# Interface edits in a minibinder against a TIGR03943 family protein

The starting design was a largely helical, 93-residue minibinder set against a TIGR03943 family putative permease subunit from Bacillaceae, possibly a single domain of it. All structures and outcomes here were computed, and no affinity was measured.

Target sequence: KGKKEFVTKENINLKDDDVLKGMEKIDNYPGEFTGKKLSFKGFVFRDDSSKKEQYFLFRFGIIHCVADSGVYGMLVKKPEGVEWKNDDWIQIEGEISTEFYQPFHANIPVLEVTKWNKVEQPKEQYVFRGAD

Starting binder: MVIDVKEVIGKLIDEVEKEYKIEAKEAKEKFAKLAKIDISEEEIRKYPPKLKELLLKLFRALLKLNSSNEKDKEKILKEIIEILKEFIEEVNK

Modelled complex:
Amino acid sequence: KGKKEFVTKENINLKDDDVLKGMEKIDNYPGEFTGKKLSFKGFVFRDDSSKKEQYFLFRFGIIHCVADSGVYGMLVKKPEGVEWKNDDWIQIEGEISTEFYQPFHANIPVLEVTKWNKVEQPKEQYVFRGAD
Amino acid sequence: MVIDVKEVIGKLIDEVEKEYKIEAKEAKEKFAKLAKIDISEEEIRKYPPKLKELLLKLFRALLKLNSSNEKDKEKILKEIIEILKEFIEEVNK
């Protein structure tokens, strides 16, 4: 039942109050979201753990204790000819697909970017999980 | 993708415990104390800016550790231990 939140939409625009829930659903049910449009805001993290440069956009997510808190986001396919630096803040829009991610030895959701722009770092970088 | 503190610290401890036993033990002890701290939305709003900054530093260090090679992991582990120590000291004041 909670699974159907977001899944019935073709365009998913995550804001600060629902980005944690949205990322959890996408991470838990990637097949249900493949082909859908997604937009959200996050900071850039460049992953150098493989031979190929890979980029994520993340938010800092707080649940209620440090142990269960962390970062929430997606692998993104950076557009050609664009330079994204670690800790840039980006508003992004793209299509959800999946891709094999070698460090996890698993397929994970990925965003095929269609639009993006740099934004200012939010004064409050944390986001919180809302009620179910 | 969700990368939470508990998962990353567990993996870190498993990877380094053989070679960096003292640092791994220290990280376990400090993490156990930190895991008990309530940082719910209502509580974190009461935190001074320094504590919020330390929590951000922790999350960033965990990301670096998760994507680092073996040679850099000892350095990042020591950074995490210092951040945990400073966070616990500030919370207890």

The binder's N-terminal strand paired with the target backbone at V71 and G73. Its loop after helix 2 lay along target H64 to V66, and helix 3 covered an aromatic surface including target F45, F58, F60 and Y126. Each mutant was made from, and compared with, the best design so far, called the reference.

## 1. E41->R + P48->Q + S67->D

For the binder carrying E41->R + P48->Q + S67->D, predicted association was strongly favored over the starting design. In helix 3, R41 kept the contact with target F128, and Q48 reached target Y126, where proline had made no lasting contact. Loop position 67 traded target F45 for S50. The pose shifted, and binder I37 gained a backbone hydrogen bond and side-chain contact with target V66. Removing a helical proline may have helped, but no edit was tested alone. This mutant became the reference.

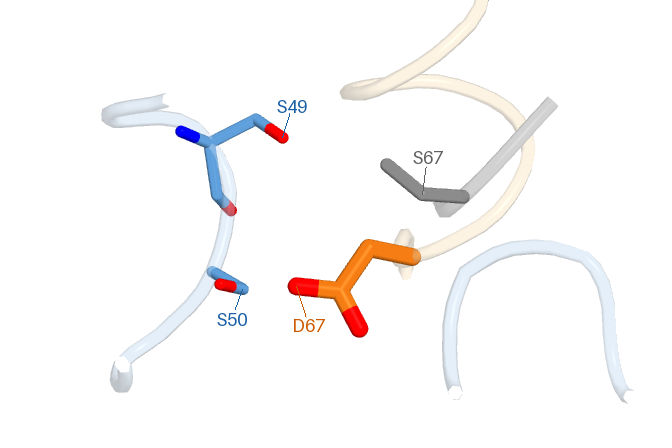
S67->D near target S49 and S50, with the old binder laid onto the new pose (old side chain gray, new orange, target residues blue). These views use one predicted model apiece and draw its polar contacts as dashes; the text counts only contacts that most of the models share.

## 2. L62->A

The predicted effect of L62->A on binding was neutral. The helix 3 leucine had rested against target F104, which alanine only grazed. That hydrophobic contact appeared dispensable, but the edit was not kept.

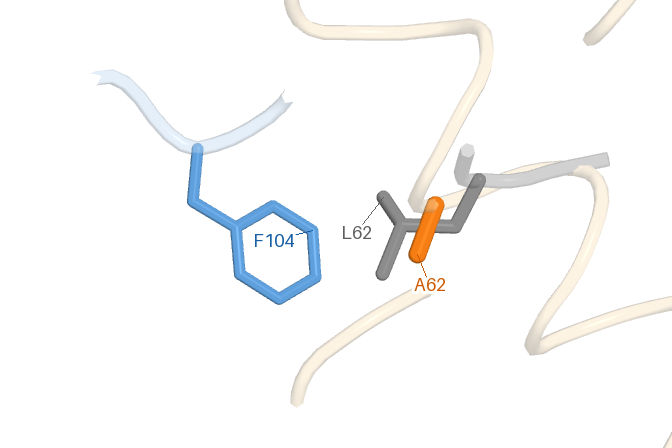
L62->A beside target F104.

## 3. D38->E

D38->E was evaluated for its effect on binding, and the computed call was neutral. Both acidic loop residues only skimmed target H64 and C65, so the extra methylene seemed to find nothing to engage. The reference stood.

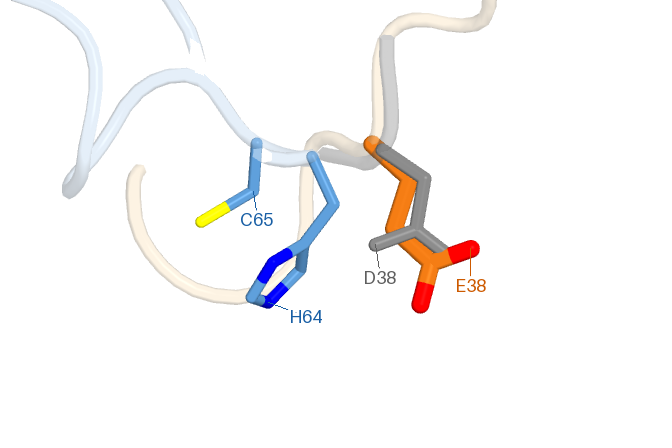
D38->E beside target H64 and C65.

## 4. F31->P + R60->S

Owing to F31->P + R60->S, the modelled complex weakened greatly. In helix 3, R60 had lain against target F45 and hydrogen-bonded to the backbone of target R46; serine lost the bond and most of the contact. Position 31 lost only a marginal contact with target A67, but proline may also have disturbed helix 2. Both edits were dropped.

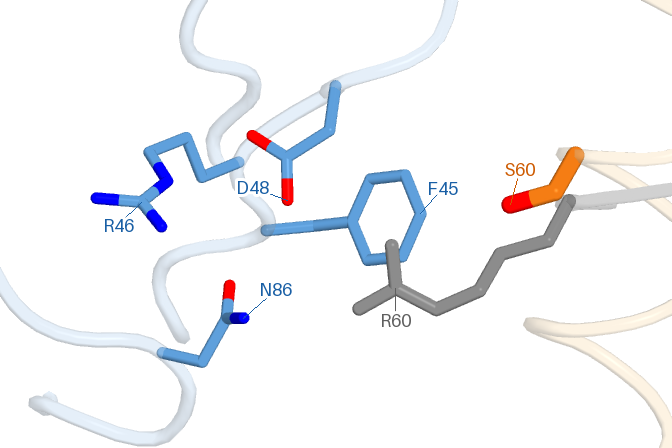
R60->S with target F45, R46, D48 and N86.

## 5. A35->E + L51->A

With A35->E + L51->A, predicted association was strongly disfavored relative to the reference. In helix 3, L51 had contacted target S69 and Y126, whereas alanine scarcely reached Y126. Position 35 in helix 2 stayed marginal to target C65 and A67, and binder I37 lost its hold on target V66. Lost hydrophobic bulk or the added charge could have been responsible, and neither edit was kept.

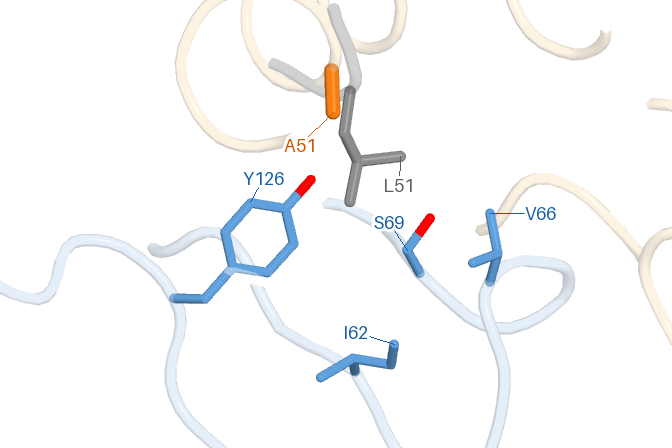
L51->A with target I62, V66, S69 and Y126.

## 6. F87->E

The predicted effect of F87->E was unfavorable for binding. This helix 4 phenylalanine had touched target V66, and glutamate did not. A carboxylate is probably a poor substitute for a ring covering a nonpolar side chain. F87 was retained.

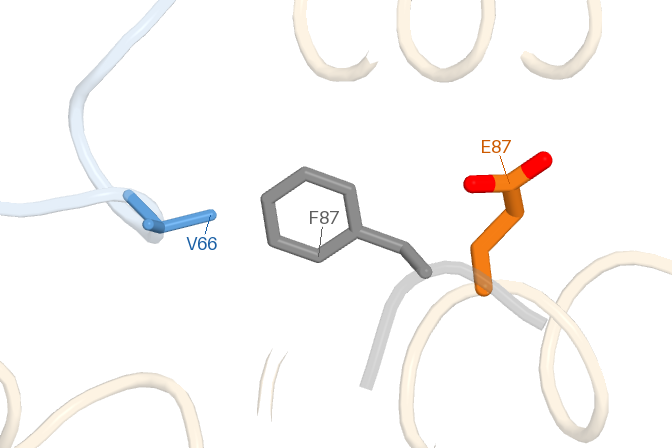
F87->E near target V66.

## 7. A35->R + N66->I

For A35->R + N66->I, the computed call was strongly unfavorable. R35 gained contact with target A67. In helix 3, I66 still touched target P103 but could not make the asparagine's hydrogen bond to its backbone. Binder I37 also lost its backbone bond to target V66, as in mutant 5, hinting that long charged residues at position 35 unsettle the adjacent loop. The pair was discarded.

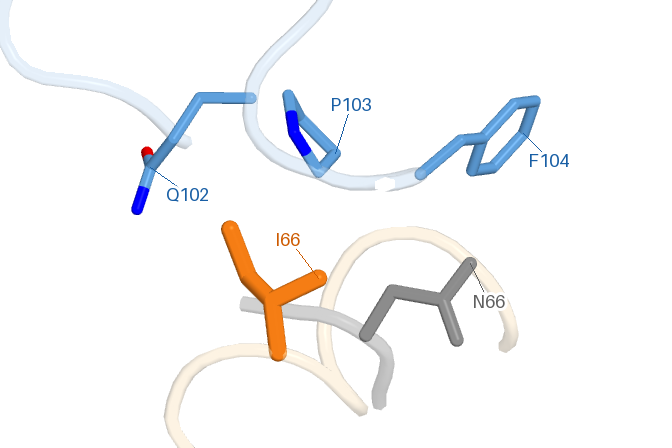
N66->I with target Q102, P103 and F104.

## 8. I37->L + R41->E + L63->K

With I37->L + R41->E + L63->K, the modelled complex weakened. L37 lost both the backbone bond and the side-chain contact with target V66, while E41 still touched target F128. In helix 3, K63 formed a salt bridge with target D47 and a hydrogen bond to target S49. These polar gains apparently did not offset the losses, and the reference was unchanged.

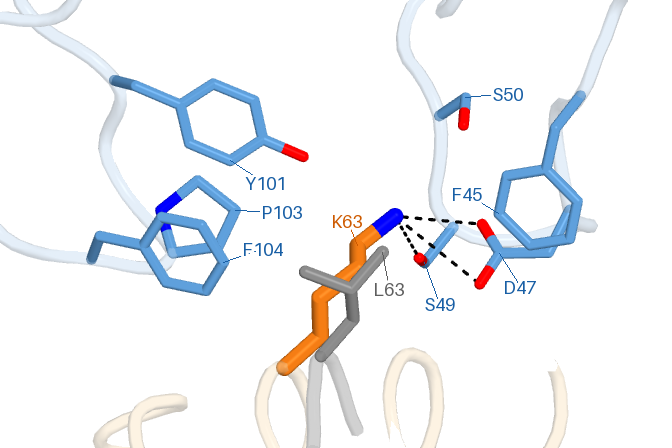
L63->K with target D47, S49, P103 and F104.

## 9. D4->T

For the binder carrying D4->T, predicted association was favored over the reference. In the N-terminal strand, aspartate had only brushed target A67 to G70, whereas threonine settled against target D68 and S69. Threonine suits strands, and the edit may also have relieved repulsion from target D68. This mutant became the reference.

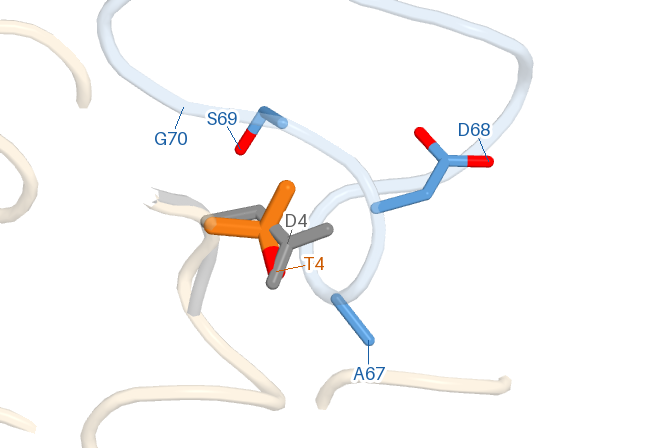
D4->T with target A67, D68, S69 and G70.

## 10. L63->T

The predicted effect of L63->T was neutral. Position 63 exchanged target D47 and Y101 for P103 and F104. Binder N66 lost its contacts with target P103, while binder M1 gained contacts with target D27, Y101 and I108. Gains and losses may have balanced, and leucine was retained.

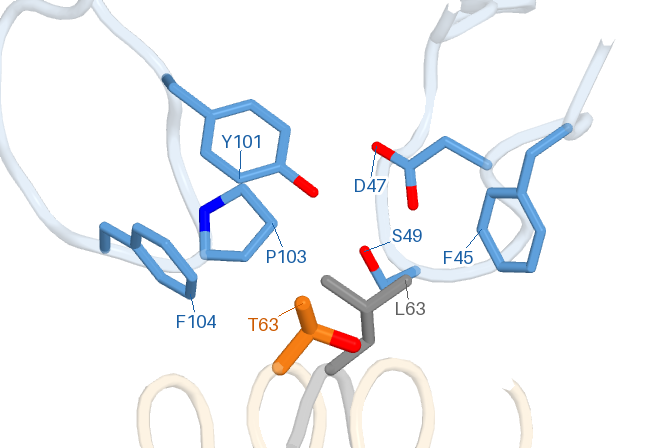
L63->T with target D47, Y101, P103 and F104.

## 11. I37->L + R60->T

The computed call on I37->L + R60->T was unfavorable. L37 again disengaged from target V66, and binder I39 lost its backbone bond to target H64. T60, like serine before it, hardly reached target F45. Either the loosened loop or the shorter side chain could explain the result, and neither edit was carried forward.

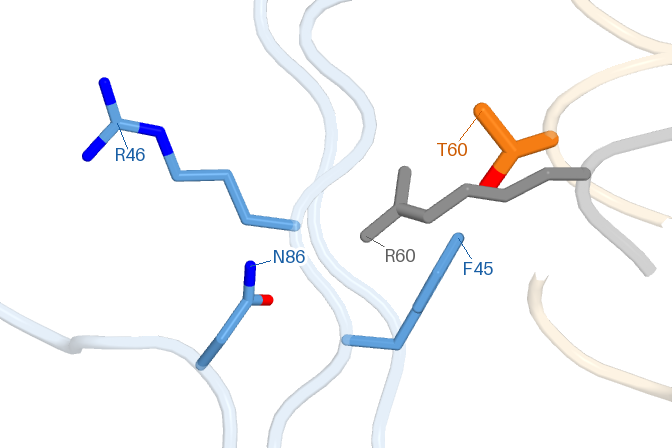
R60->T with target F45, R46 and N86.

## 12. D38->H + L55->H

Owing to D38->H + L55->H, the modelled complex strengthened. Unlike either acidic residue, H38 hydrogen-bonded to the backbone of target H64 and lay against target C65. In helix 3, H55 kept the leucine's contacts with target F60, S69 and G70, and added hydrogen bonds to the target's S69 and G70 backbone and its S69 and Y126 side chains. Histidine seemed to supply both bulk and polar partners, though the edits' shares were not separated. This mutant became the reference.

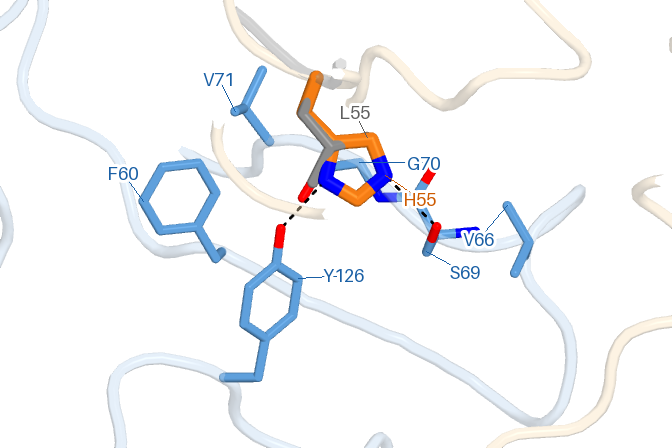
L55->H with target F60, S69, G70 and Y126.

## 13. I37->T

For the binder carrying I37->T, predicted association was strongly disfavored. Threonine preserved the backbone bond to target V66 but lost the side-chain contact, and binder H38 came away from target C65. Taken with the leucine mutants, this suggested that the site needs both the hydrophobicity and the branching of isoleucine. I37 stayed.

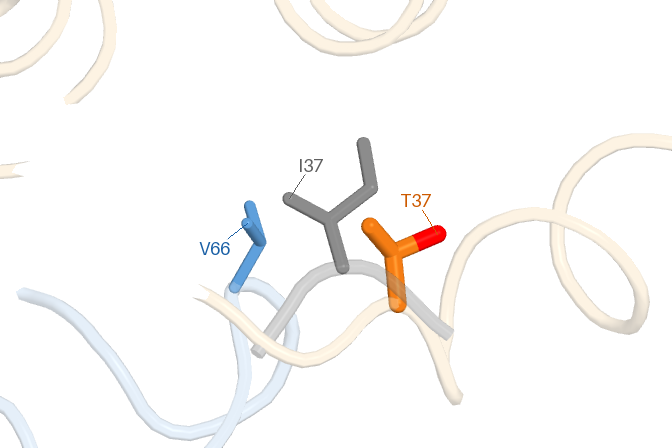
I37->T beside target V66.

## 14. I39->H + K52->Y + H55->Y

The predicted effect of I39->H + K52->Y + H55->Y was strongly unfavorable. In the loop, H39 lost contact with target I62. In helix 3, Y52 gave up the hydrogen bonds to target Q125 and Y126, while Y55 lost the histidine's hydrogen bonds and touched only target G70 and V71. Tyrosine may have been too large for that site, although the damage could not be assigned to one edit. All were dropped.

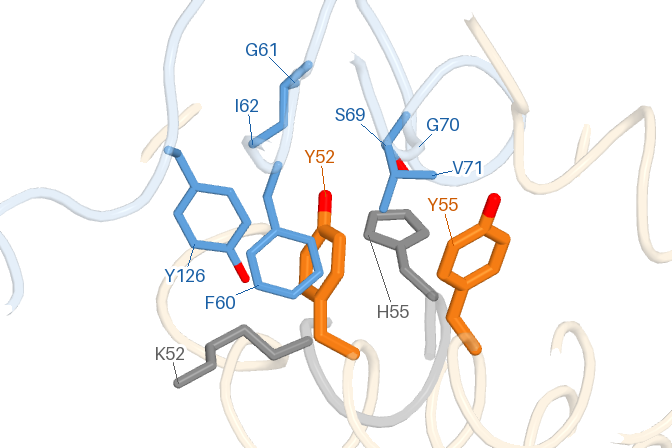
H55->Y and K52->Y with target F60, S69, G70, V71 and Y126.

## 15. K75->E

For K75->E, the computed call was neutral. Neither residue at this helix 4 position made lasting contact with the target, which probably explains the tolerance of a charge reversal. The reference stood.

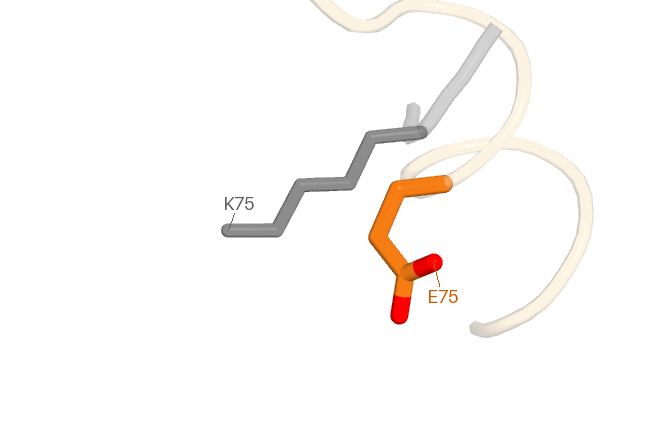
K75->E, with no target residue near enough to be drawn.

## 16. V5->F + S40->Y + L54->Y

With V5->F + S40->Y + L54->Y, the modelled complex weakened greatly. In helix 1, F5 kept the valine's contacts with target A67 and S69. Loop residue Y40 remained marginal to target F128, and Y54 in helix 3 lost a faint contact with target V66. Binder H38 and L51 came away from target C65 and V66, respectively. These modest changes did not fully explain so large a decline, and the edits were discarded.

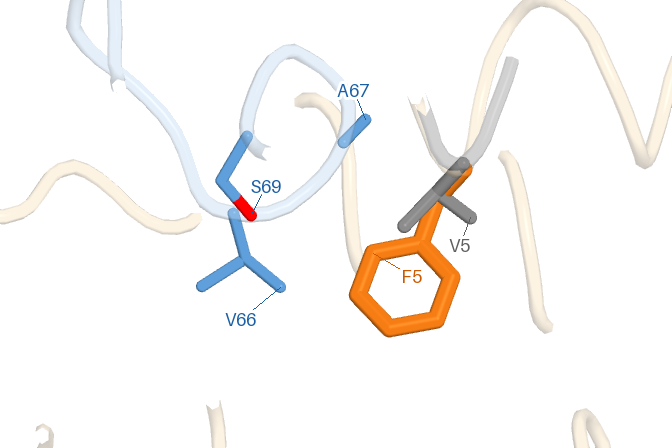
V5->F with target V66, A67 and S69.

## 17. F31->L + F59->W

For the binder carrying F31->L + F59->W, predicted association was on par with the reference. L31 largely withdrew from target A67, which binder L34 and K6 now touched. In helix 3, W59 kept target F45, F56 and F58 and also reached F104. This aromatic patch seemed to accommodate a larger ring, but the pair brought no net gain and was not kept.

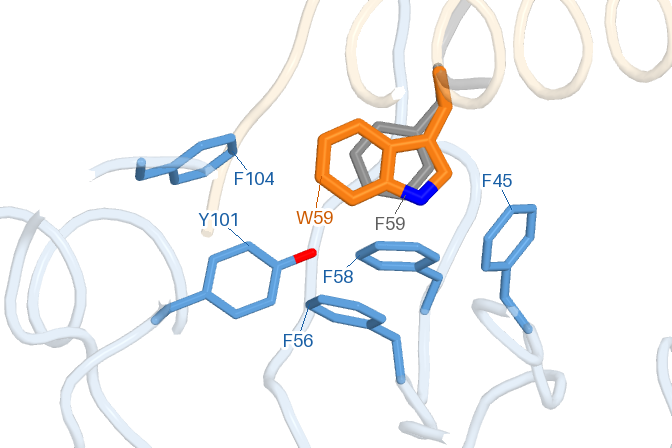
F59->W with target F45, F56, F58 and F104.

## 18. M1->F + L34->V + L54->H

The predicted effect of M1->F + L34->V + L54->H was strongly unfavorable. F1 kept the methionine's contacts with target F56, F58, F104 and G73, and added I108. In helix 2, the shorter V34 only grazed target V66, and binder H54 and L51 also lost contact with it. Binder H55 lost its bond to target G70. Poorer coverage of target V66 was a plausible cause, and none of the edits was kept.

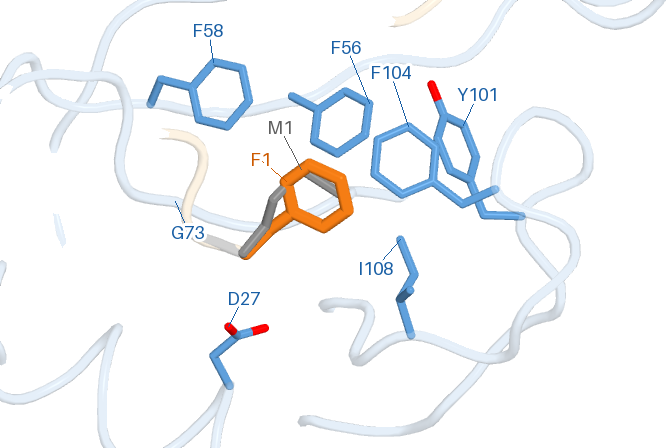
M1->F with target F56, F58, F104 and I108.

## The final design and what the target favors

The best design was mutant 12, carrying D4->T + D38->H + E41->R + P48->Q + L55->H + S67->D. Its predicted binding was far better than that of the start, and its interface was modelled with confidence.

Final binder: MVITVKEVIGKLIDEVEKEYKIEAKEAKEKFAKLAKIHISREEIRKYQPKLKELHLKLFRALLKLNDSNEKDKEKILKEIIEILKEFIEEVNK

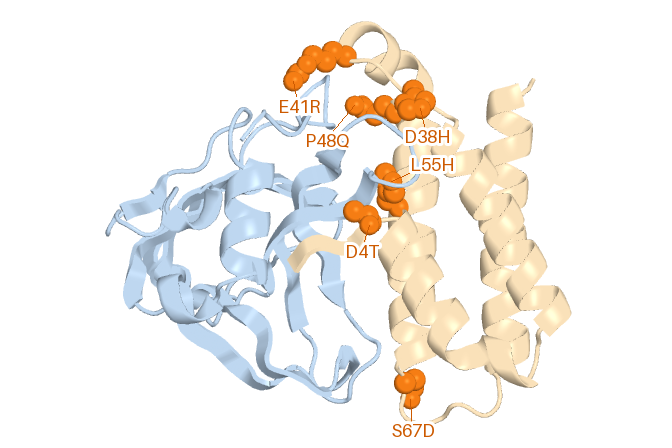
The final complex, with the target pale blue, the binder pale orange and side chains differing from the start as orange spheres.

The predictions favored a binder that pairs its N-terminal backbone with target A67 to G73 and surrounds target V66 with hydrophobic side chains, here L34, I37, I39, L51 and F87. Single edits supported isoleucine at binder position 37, phenylalanine at 87, and threonine over aspartate at 4, beside target D68. Binder M1 and F59 supplied nonpolar bulk against target F56 and F58.

Evidence from combined edits favored well-placed hydrogen bonding: binder H38 to target H64, H55 to target S69, G70 and Y126, and Q48 and K52 to the target segment from K123 to Y126. It also supported a long side chain at binder position 60, over target F45. Binder positions 62, 63 and 75 tolerated the single edits tried.

Above all, the predictions argued against smaller or polar replacements around target V66. Proline in helix 2, long charged residues at binder position 35, replacement of L54 and tyrosine at 55 also appeared only in disfavored mutants, though always alongside other edits.